Target, a DinB-like domain-containing protein from Leptonema illini: MTANAADAFLHESVVNIEGARDHILHCLSQLRDEQAWWRPFDEANSIANILLHLCGNMTQWIIAPLTGQPDMRRRAEEFARRDATSLTELRDRFVSVTEEAVAILRAFDSGRLLDALRVQGYEVSVMGALYNSISHLRGHEQEIVYVTRLQLQGAYRDYVPVIVRL
Starting binder, a minibinder of 82 residues: RVITDEDFIRLLLRPENRDIFRDFLRALLRDIGEEQAREYEQIVRDGDEDGFRRLLRRLSDDDDFNIEYAYRTILRAIERRR

The two are predicted to dock like this:
């Protein structure tokens, strides 16, 4: 582990993204396509819509600003999507986005963590953007877990996370 | 220092600051859709304090809005104008 707080923050950012990804993938491995698109009522989100939403958020808050790419997010489409996109396709997209975010953070110069960004109309630091996006990811992770447990009930298989040695 | 929500609303709805709020909303509303965008622009255009309070209450429950970041962003823009 590195000797300073900025390097530690980047390390923990990666740990948290990978941890949330793995927990979410565990949930998805137990679901059928129709369960991924299920909503308890019209205004609630399906797991599929949450996955699209997470991809959009991480792209907007991490990938685009840290690589200098334009912000191409269309958030309204994330929640309006009604196509029967397969769970496999959604999972692969989510894995791709999280792997890209992790690769960017592993290469990121920690000396730039306090650099200013403008994301979604907000003025934030790089550190603030990471904290916001990763907290958002962790929140929706637990939402996905809850909805998965609700649908599977006694058939839900408990998650056994990989132990990370420091 | 710390300002109240009432002070913030009144400061933001002053004619000289309404363009700052409009521009902030336009950046956000690329993400939230045209119907909401029109409603918010009307609130700003009319200086509608009660409408703005209702807007803030709705936004505080929205997953993609961070009201504290919004306060910081807007207040910094107003301060830079001075």

The site on the target mixes several kinds of chemistry. Three histidines, H53, H136 and H140, sit on helices, near N57, Q60 and W61. Beside them runs an arginine-rich stretch, R73, R74 and R75, with the acidic D71 just before it. A third area is formed by Q120, G121, Y122 and E123, where a loop leads into a strand. The binder meets this surface with the end of its helix 2, the loop after it, a second loop around residues 62 to 66, and its helix 5.

All structures and outcomes here are computed, not measured: each effect on binding is read from how well a structure prediction model rates the interface.

## Variant 1: D63L

Problem: The binder's D63 lies in the second loop. Its side chain hydrogen-bonds to the target's H53, H136 and H140 and rests against H53. Does the mutation D63L weaken predicted binding to the target?

Solution: Yes, it is predicted to, and the starting design remains the running best. The model cannot place L63 reliably against the target. The likely reason is polarity: leucine's side chain cannot form hydrogen bonds, so the three histidines lose their partner.

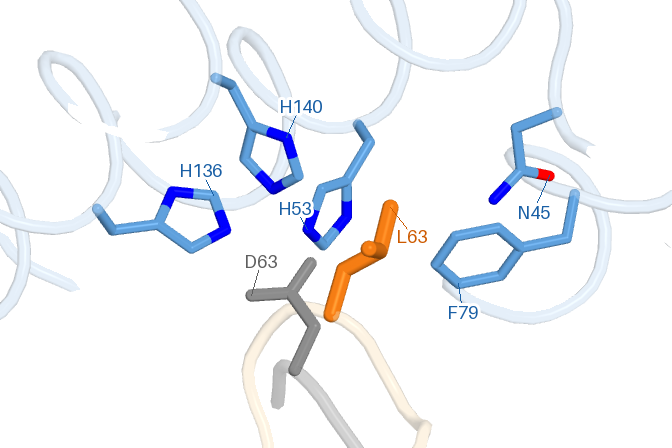
Close-up of D63L, with the old side chain in gray, the new one in orange and target residues, including H53, H136 and H140, in blue. These views use one predicted model apiece and draw its polar contacts as dashes; a bond that most other predictions lack is treated as absent in the text.

## Variant 2: R76K

Problem: The binder's R76, on helix 5, makes only light contact with the target's E123. How should the R76K variant be ranked against the running best in predicted binding?

Solution: Level with it, so the mutation is not carried forward. K76 keeps the same light contact with E123. Elsewhere, the binder's D63 gains a salt bridge with the target's R75, while D31 loses its hydrogen bond to Q60. The even result probably reflects like replacing like, since both side chains are long and positively charged.

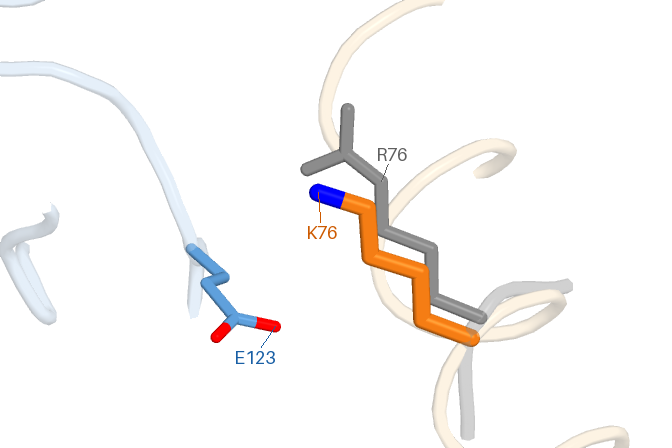
Close-up of R76K beside the target's E123.

## Variant 3: D62Q/D64W

Problem: Two acidic residues of the binder's second loop change together. D62 forms a salt bridge with the target's R75. D64 forms salt bridges with R73 and R75, and its backbone hydrogen-bonds to Q120. If D62Q/D64W went into the binder, would the predicted complex be more or less stable?

Solution: Less stable, by prediction, and the running best stands. Neither new residue gets a dependable position at the interface. A plausible reason is charge: both negative side chains facing the target's arginines are gone. The pair cannot show which mutation costs more.

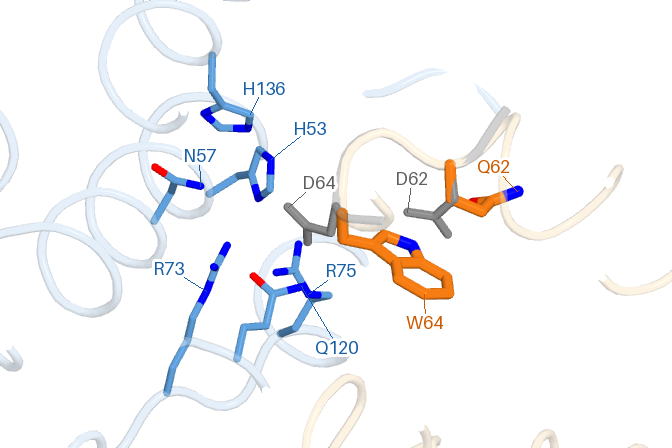
Close-up of D62Q and D64W, with the target's R73, R75 and Q120 among the residues drawn.

## Variant 4: Y69I

Problem: The binder's Y69, on helix 5, nestles against the target's W61, Y122, V124 and N132, and its side chain hydrogen-bonds to the backbone of G128. What is Y69I likely to do to predicted binding?

Solution: Likely nothing, so Y69 stays in the running best. I69 still touches Y122 and V124 but loses W61, N132 and the bond to G128. Perhaps the greasy contact that remains is enough here. Small shifts in the binder's D31, D63 and D64 accompany the change, and may also play a part.

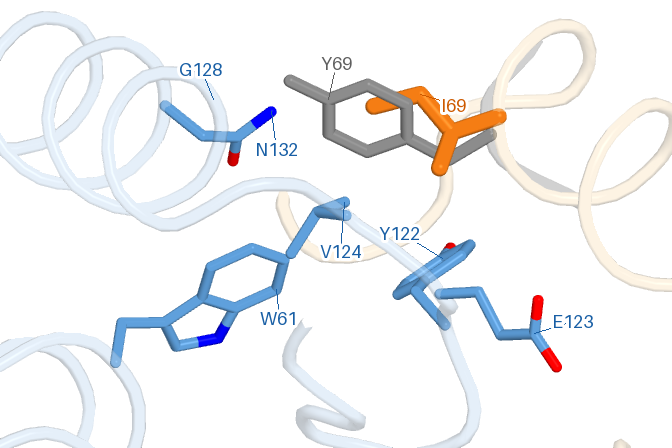
Close-up of Y69I, with the target's W61, Y122, V124, G128 and N132 among the residues drawn.

## Variant 5: D31S/N66S

Problem: The binder's D31, in the loop after helix 2, hydrogen-bonds to the target's Q60 and leans on R75. N66, in the second loop, uses its backbone to hydrogen-bond to Y122. Does D31S/N66S weaken predicted binding?

Solution: Yes, by prediction it does, and neither mutation is kept. The model is unsure where both serines sit relative to the target. Serine is smaller than either original residue, and D31S also removes a negative charge near R75, but this pair alone cannot say which change matters.

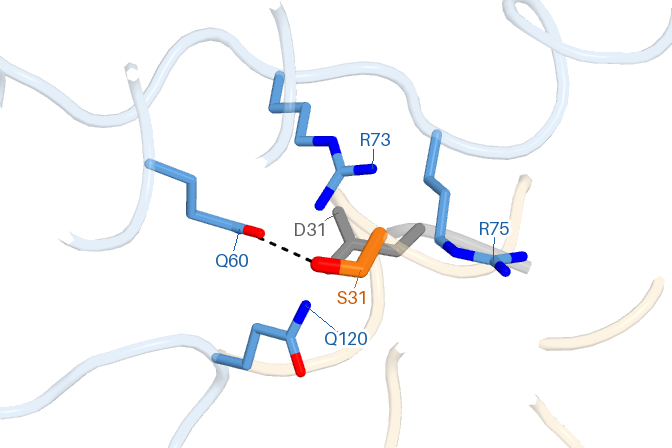
Close-up of D31S, with the target's Q60, R73, R75 and Q120.

## Variant 6: D31S

Problem: Now D31S is made alone, with N66 intact. The original D31 again bonds to the target's Q60 and leans on R75. How should this variant be ranked against the running best in predicted binding?

Solution: Level with it, and D31 remains. S31 still touches R75, and its backbone now hydrogen-bonds to the backbones of R75 and A76, which may make up for the lost side-chain bond. The comparison is useful: since D31S alone costs nothing in the prediction, the earlier pair's loss points to N66S, or to the two acting together.

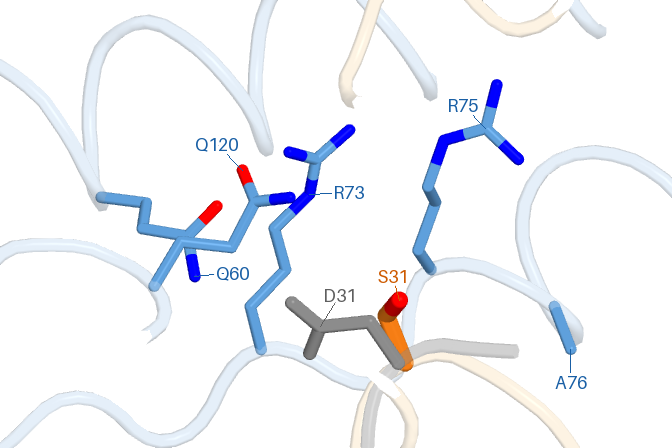
Close-up of D31S made alone, with the target's Q60, R75 and A76 among the residues drawn.

## Variant 7: F65L

Problem: The binder's F65, in the second loop, only grazes the target's Y122. If F65L went into the binder, would the predicted complex be more or less stable?

Solution: Less stable, according to the prediction, so F65 stays. L65 has no trustworthy placement at the interface. So slight a contact does not explain the loss by itself. One tentative reading is that the loop relies on phenylalanine's larger, aromatic side chain.

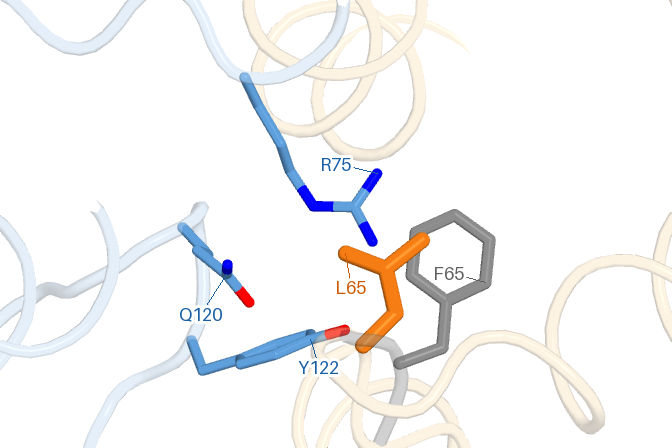
Close-up of F65L, with the target's R75, Q120 and Y122.

## Variant 8: A27N

Problem: The binder's A27, on helix 2, has a faint contact with the target's G121. What is A27N likely to do to predicted binding?

Solution: Likely nothing, and the running best is unchanged. The larger N27 settles more fully against G121. Meanwhile the binder's D31 gives up Q60 and R75 and touches R74 instead, while D63 reaches H136 and D64 reaches Q120. The extra contact at G121 may simply be offset by what D31 loses.

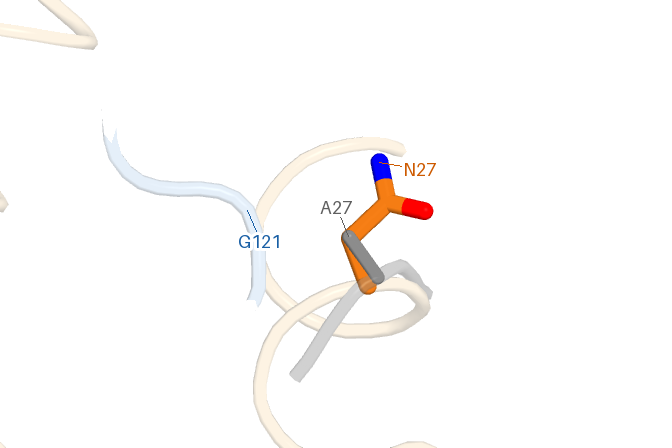
Close-up of A27N next to the target's G121.

## Variant 9: R30K

Problem: The binder's R30, in the loop after helix 2, forms a salt bridge with the target's D71. Does R30K weaken predicted binding?

Solution: No, predicted binding looks unaffected, and R30 is retained. K30 keeps the salt bridge with D71 and adds a side-chain hydrogen bond to that residue's backbone. The probable reason is that lysine carries the same positive charge, which is what an acidic partner needs.

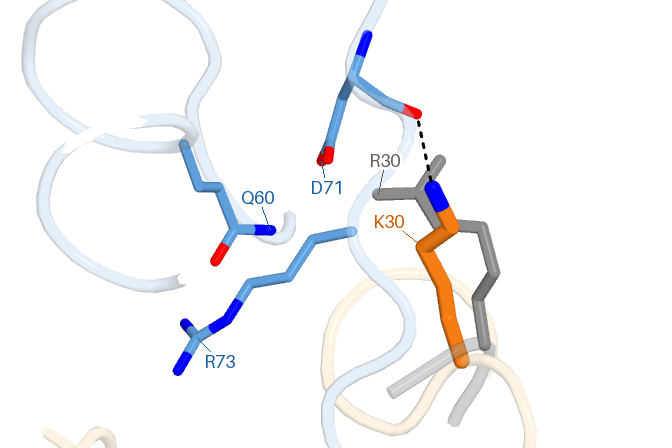
Close-up of R30K, with the target's Q60, D71 and R73.

## Variant 10: D64E/Y69M

Problem: Two positions change at once. The binder's D64 pairs with the target's R73 and R75, with a backbone hydrogen bond to Q120. Y69 sits against W61, Y122, V124 and N132 and bonds to the backbone of G128. How should D64E/Y69M be ranked against the running best in predicted binding?

Solution: Far above it, by prediction, so both mutations are carried forward. E64 keeps both salt bridges, adds side-chain hydrogen bonds to N57 and Q120, and touches H53 and N57. M69 keeps W61, Y122 and V124 but loses N132 and the bond to G128. Glutamate's extra length, with the same charge, may explain the wider reach at 64. Still, the gain belongs to the pair, as neither mutation is tested alone.

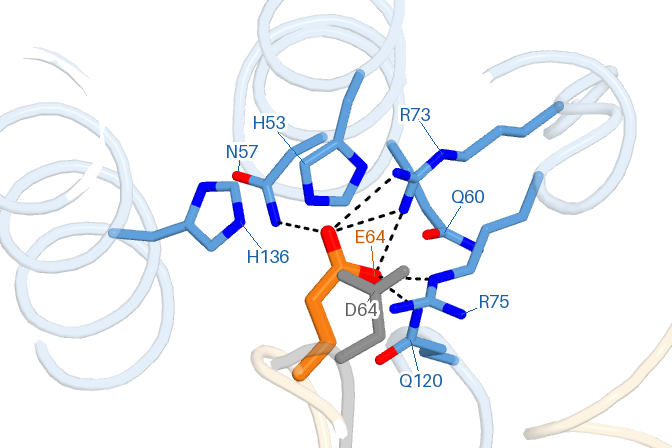
Close-up of D64E, with the target's H53, N57, R73, R75 and Q120 among the residues drawn.

## Variant 11: L28Y

Problem: The running best now carries D64E and Y69M. Its L28, on helix 2, lies against the target's Q120 and Y122. If L28Y went into the binder, would the predicted complex be more or less stable?

Solution: More stable, the prediction says, and L28Y joins the running best. Y28 touches the same two residues, so the list of contacts does not explain the gain. A reasonable inference is that tyrosine's larger, aromatic side chain covers them better.

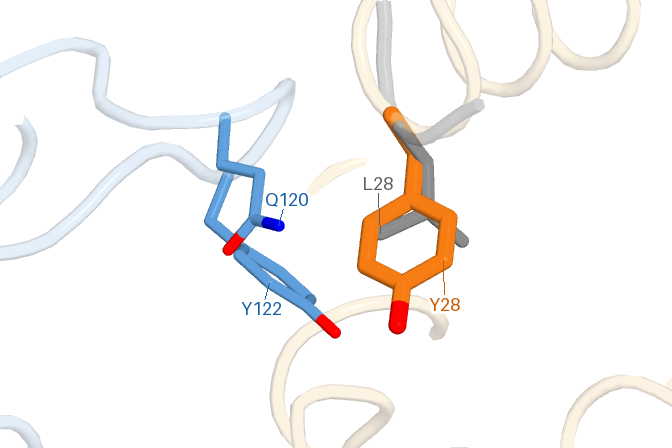
Close-up of L28Y, with the target's Q120 and Y122.

## Variant 12: Y28R

Problem: Position 28 changes again, this time from the tyrosine that lies against the target's Q120 and Y122. What is Y28R likely to do to predicted binding?

Solution: Likely diminish it, and by a large margin, so Y28 stays. R28 still touches both residues and even hydrogen-bonds to them. The binder's D31, however, loses its contacts with A76. The new bonds evidently do not make up for what is lost, which may be the tyrosine's aromatic surface.

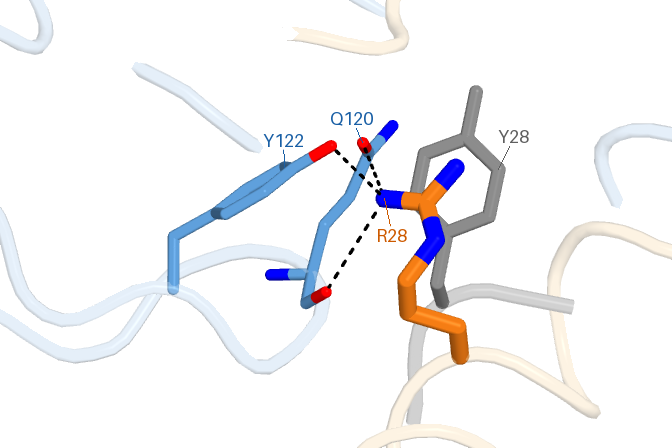
Close-up of Y28R, with the target's Q120 and Y122.

## Variant 13: R30N

Problem: In the running best, the binder's R30 forms a salt bridge with the target's D71, and its side chain hydrogen-bonds to the backbones of D71 and R73. Does R30N weaken predicted binding?

Solution: Yes, it is predicted to, and R30 is kept. N30 holds no lasting contact with the target, and the neighboring D31 loses its hydrogen bonds to the backbones of R75 and A76. Asparagine is shorter and uncharged, so it probably cannot replace the pairing with D71. Lysine, which has the charge, does so in the earlier R30K variant.

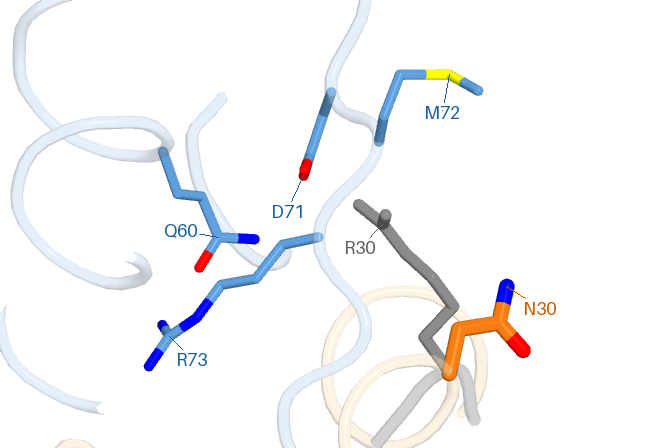
Close-up of R30N, with the target's Q60, D71, M72 and R73.

## Variant 14: Y28Q

Problem: The binder's Y28 still rests on the target's Q120 and Y122. This mutation brings in a side chain that is polar but uncharged. How should Y28Q be ranked against the running best in predicted binding?

Solution: Far below it, by prediction, and Y28 remains. Q28 touches both residues and hydrogen-bonds to them, much as R28 does. Because a neutral side chain fares as badly as a charged one, charge alone is unlikely to be the problem. Loss of the aromatic ring fits both results.

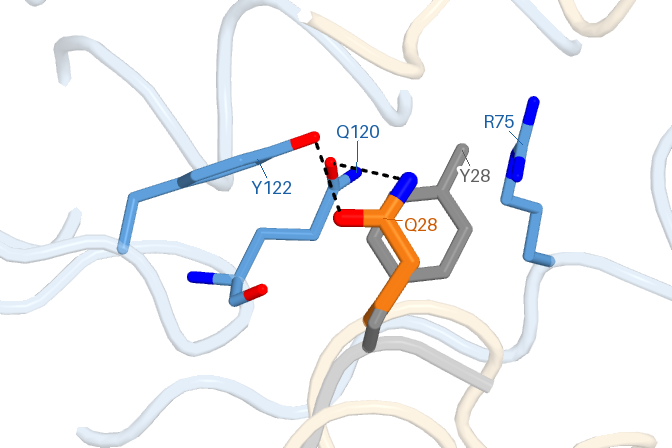
Close-up of Y28Q, with the target's R75, Q120 and Y122.

## Variant 15: N66K/E68G

Problem: The binder's N66 hydrogen-bonds through its backbone to the target's Y122. E68, at the start of helix 5, has no lasting contact with the target. If N66K/E68G went into the binder, would the predicted complex be more or less stable?

Solution: Less stable, in the model's estimate, so neither mutation is kept. K66 preserves the backbone bond and also touches Y122, while G68 makes no lasting contact. The contacts therefore do not explain the loss, and the pair does not show which mutation is responsible.

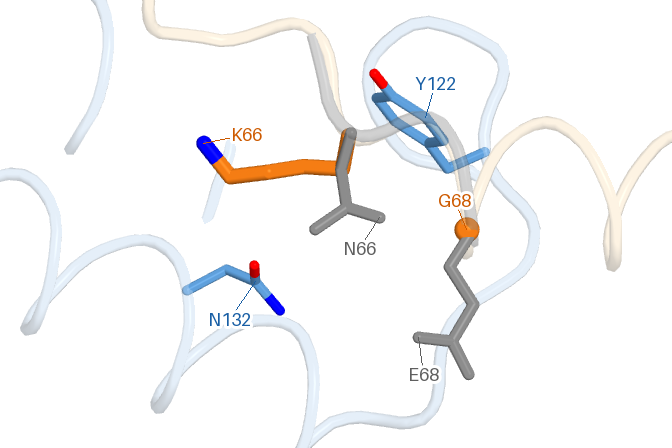
Close-up of N66K and E68G, with the target's Y122 and N132.

## Variant 16: D5E/N66K

Problem: N66K returns with a different partner. The binder's D5, on helix 1, has no lasting contact with the target, while N66 keeps its backbone bond to Y122. What is D5E/N66K likely to do to predicted binding?

Solution: Likely diminish it, and sharply, so the running best holds. Neither E5 nor K66 can be placed with confidence. D5E is a mild change away from the target, which makes N66K the likelier culprit, but no variant tests it alone.

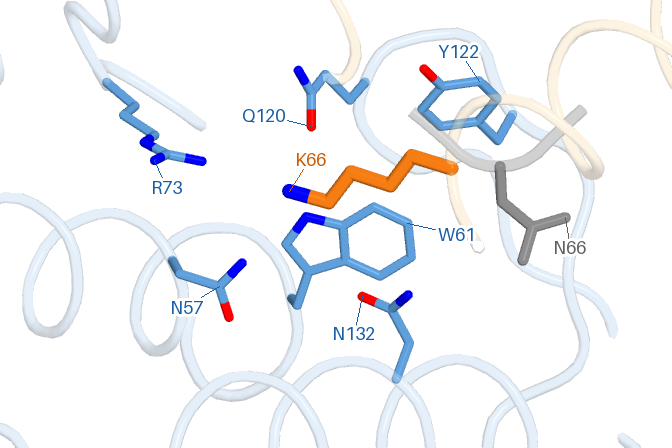
Close-up of N66K, with the target's N57, W61, R73, Q120, Y122 and N132.

## Variant 17: L12A/L29D

Problem: The binder's L12, on helix 1, and L29, on helix 2, both lack a lasting contact with the target. Does L12A/L29D weaken predicted binding?

Solution: No, predicted binding looks unaffected, and neither mutation is adopted. D29 gains a salt bridge with the target's R75, as opposite charges would suggest, while A12 stays out of contact. E64 no longer rests against R75, which may cancel the benefit.

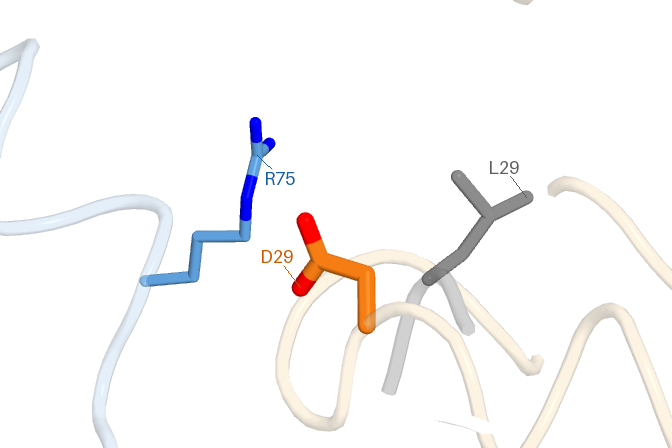
Close-up of L29D beside the target's R75.

## The final design

The overall best is the starting binder with L28Y/D64E/Y69M, predicted to bind far better than the start.

Final binder: RVITDEDFIRLLLRPENRDIFRDFLRAYLRDIGEEQAREYEQIVRDGDEDGFRRLLRRLSDDDEFNIEMAYRTILRAIERRR

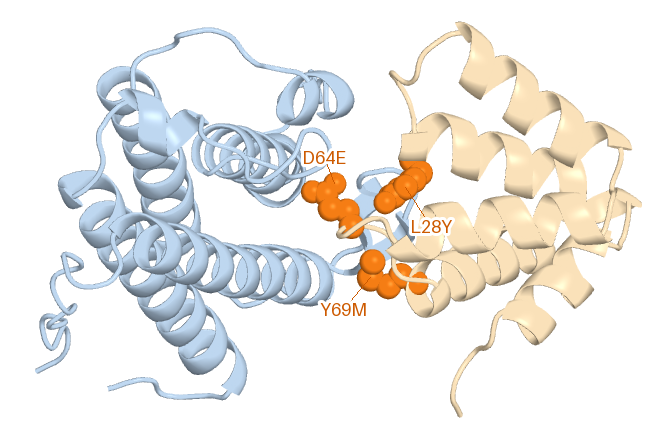
The whole final complex, with the target in pale blue, the binder in pale orange and the side chains that differ from the start as orange spheres.

## What this target wants from a binder

The predictions favor acidic side chains in the binder's second loop. D63 faces the target's three histidines, and leucine fails there. At 62 and 64, negative charge suits R73 and R75. Glutamate at 64 looks promising, though it is tested only alongside Y69M.

Position 28 favors tyrosine against Q120 and Y122. Leucine is weaker, and arginine and glutamine are much worse despite their hydrogen bonds. Position 30 needs a positive charge for D71: arginine and lysine both serve, asparagine does not. Position 69 accepts tyrosine or isoleucine equally, and methionine appears in the best design, so a sizeable hydrophobic side chain seems to be enough.

Keep F65, and be wary of changing N66: every variant that alters it is predicted to be worse, though always with a second mutation present. Positions 27, 31 and 76 tolerate the single changes tried. F24, T73 and R80 also touch the target, but are never tested. The broader caution is that an added hydrogen bond or salt bridge does not guarantee better predicted binding.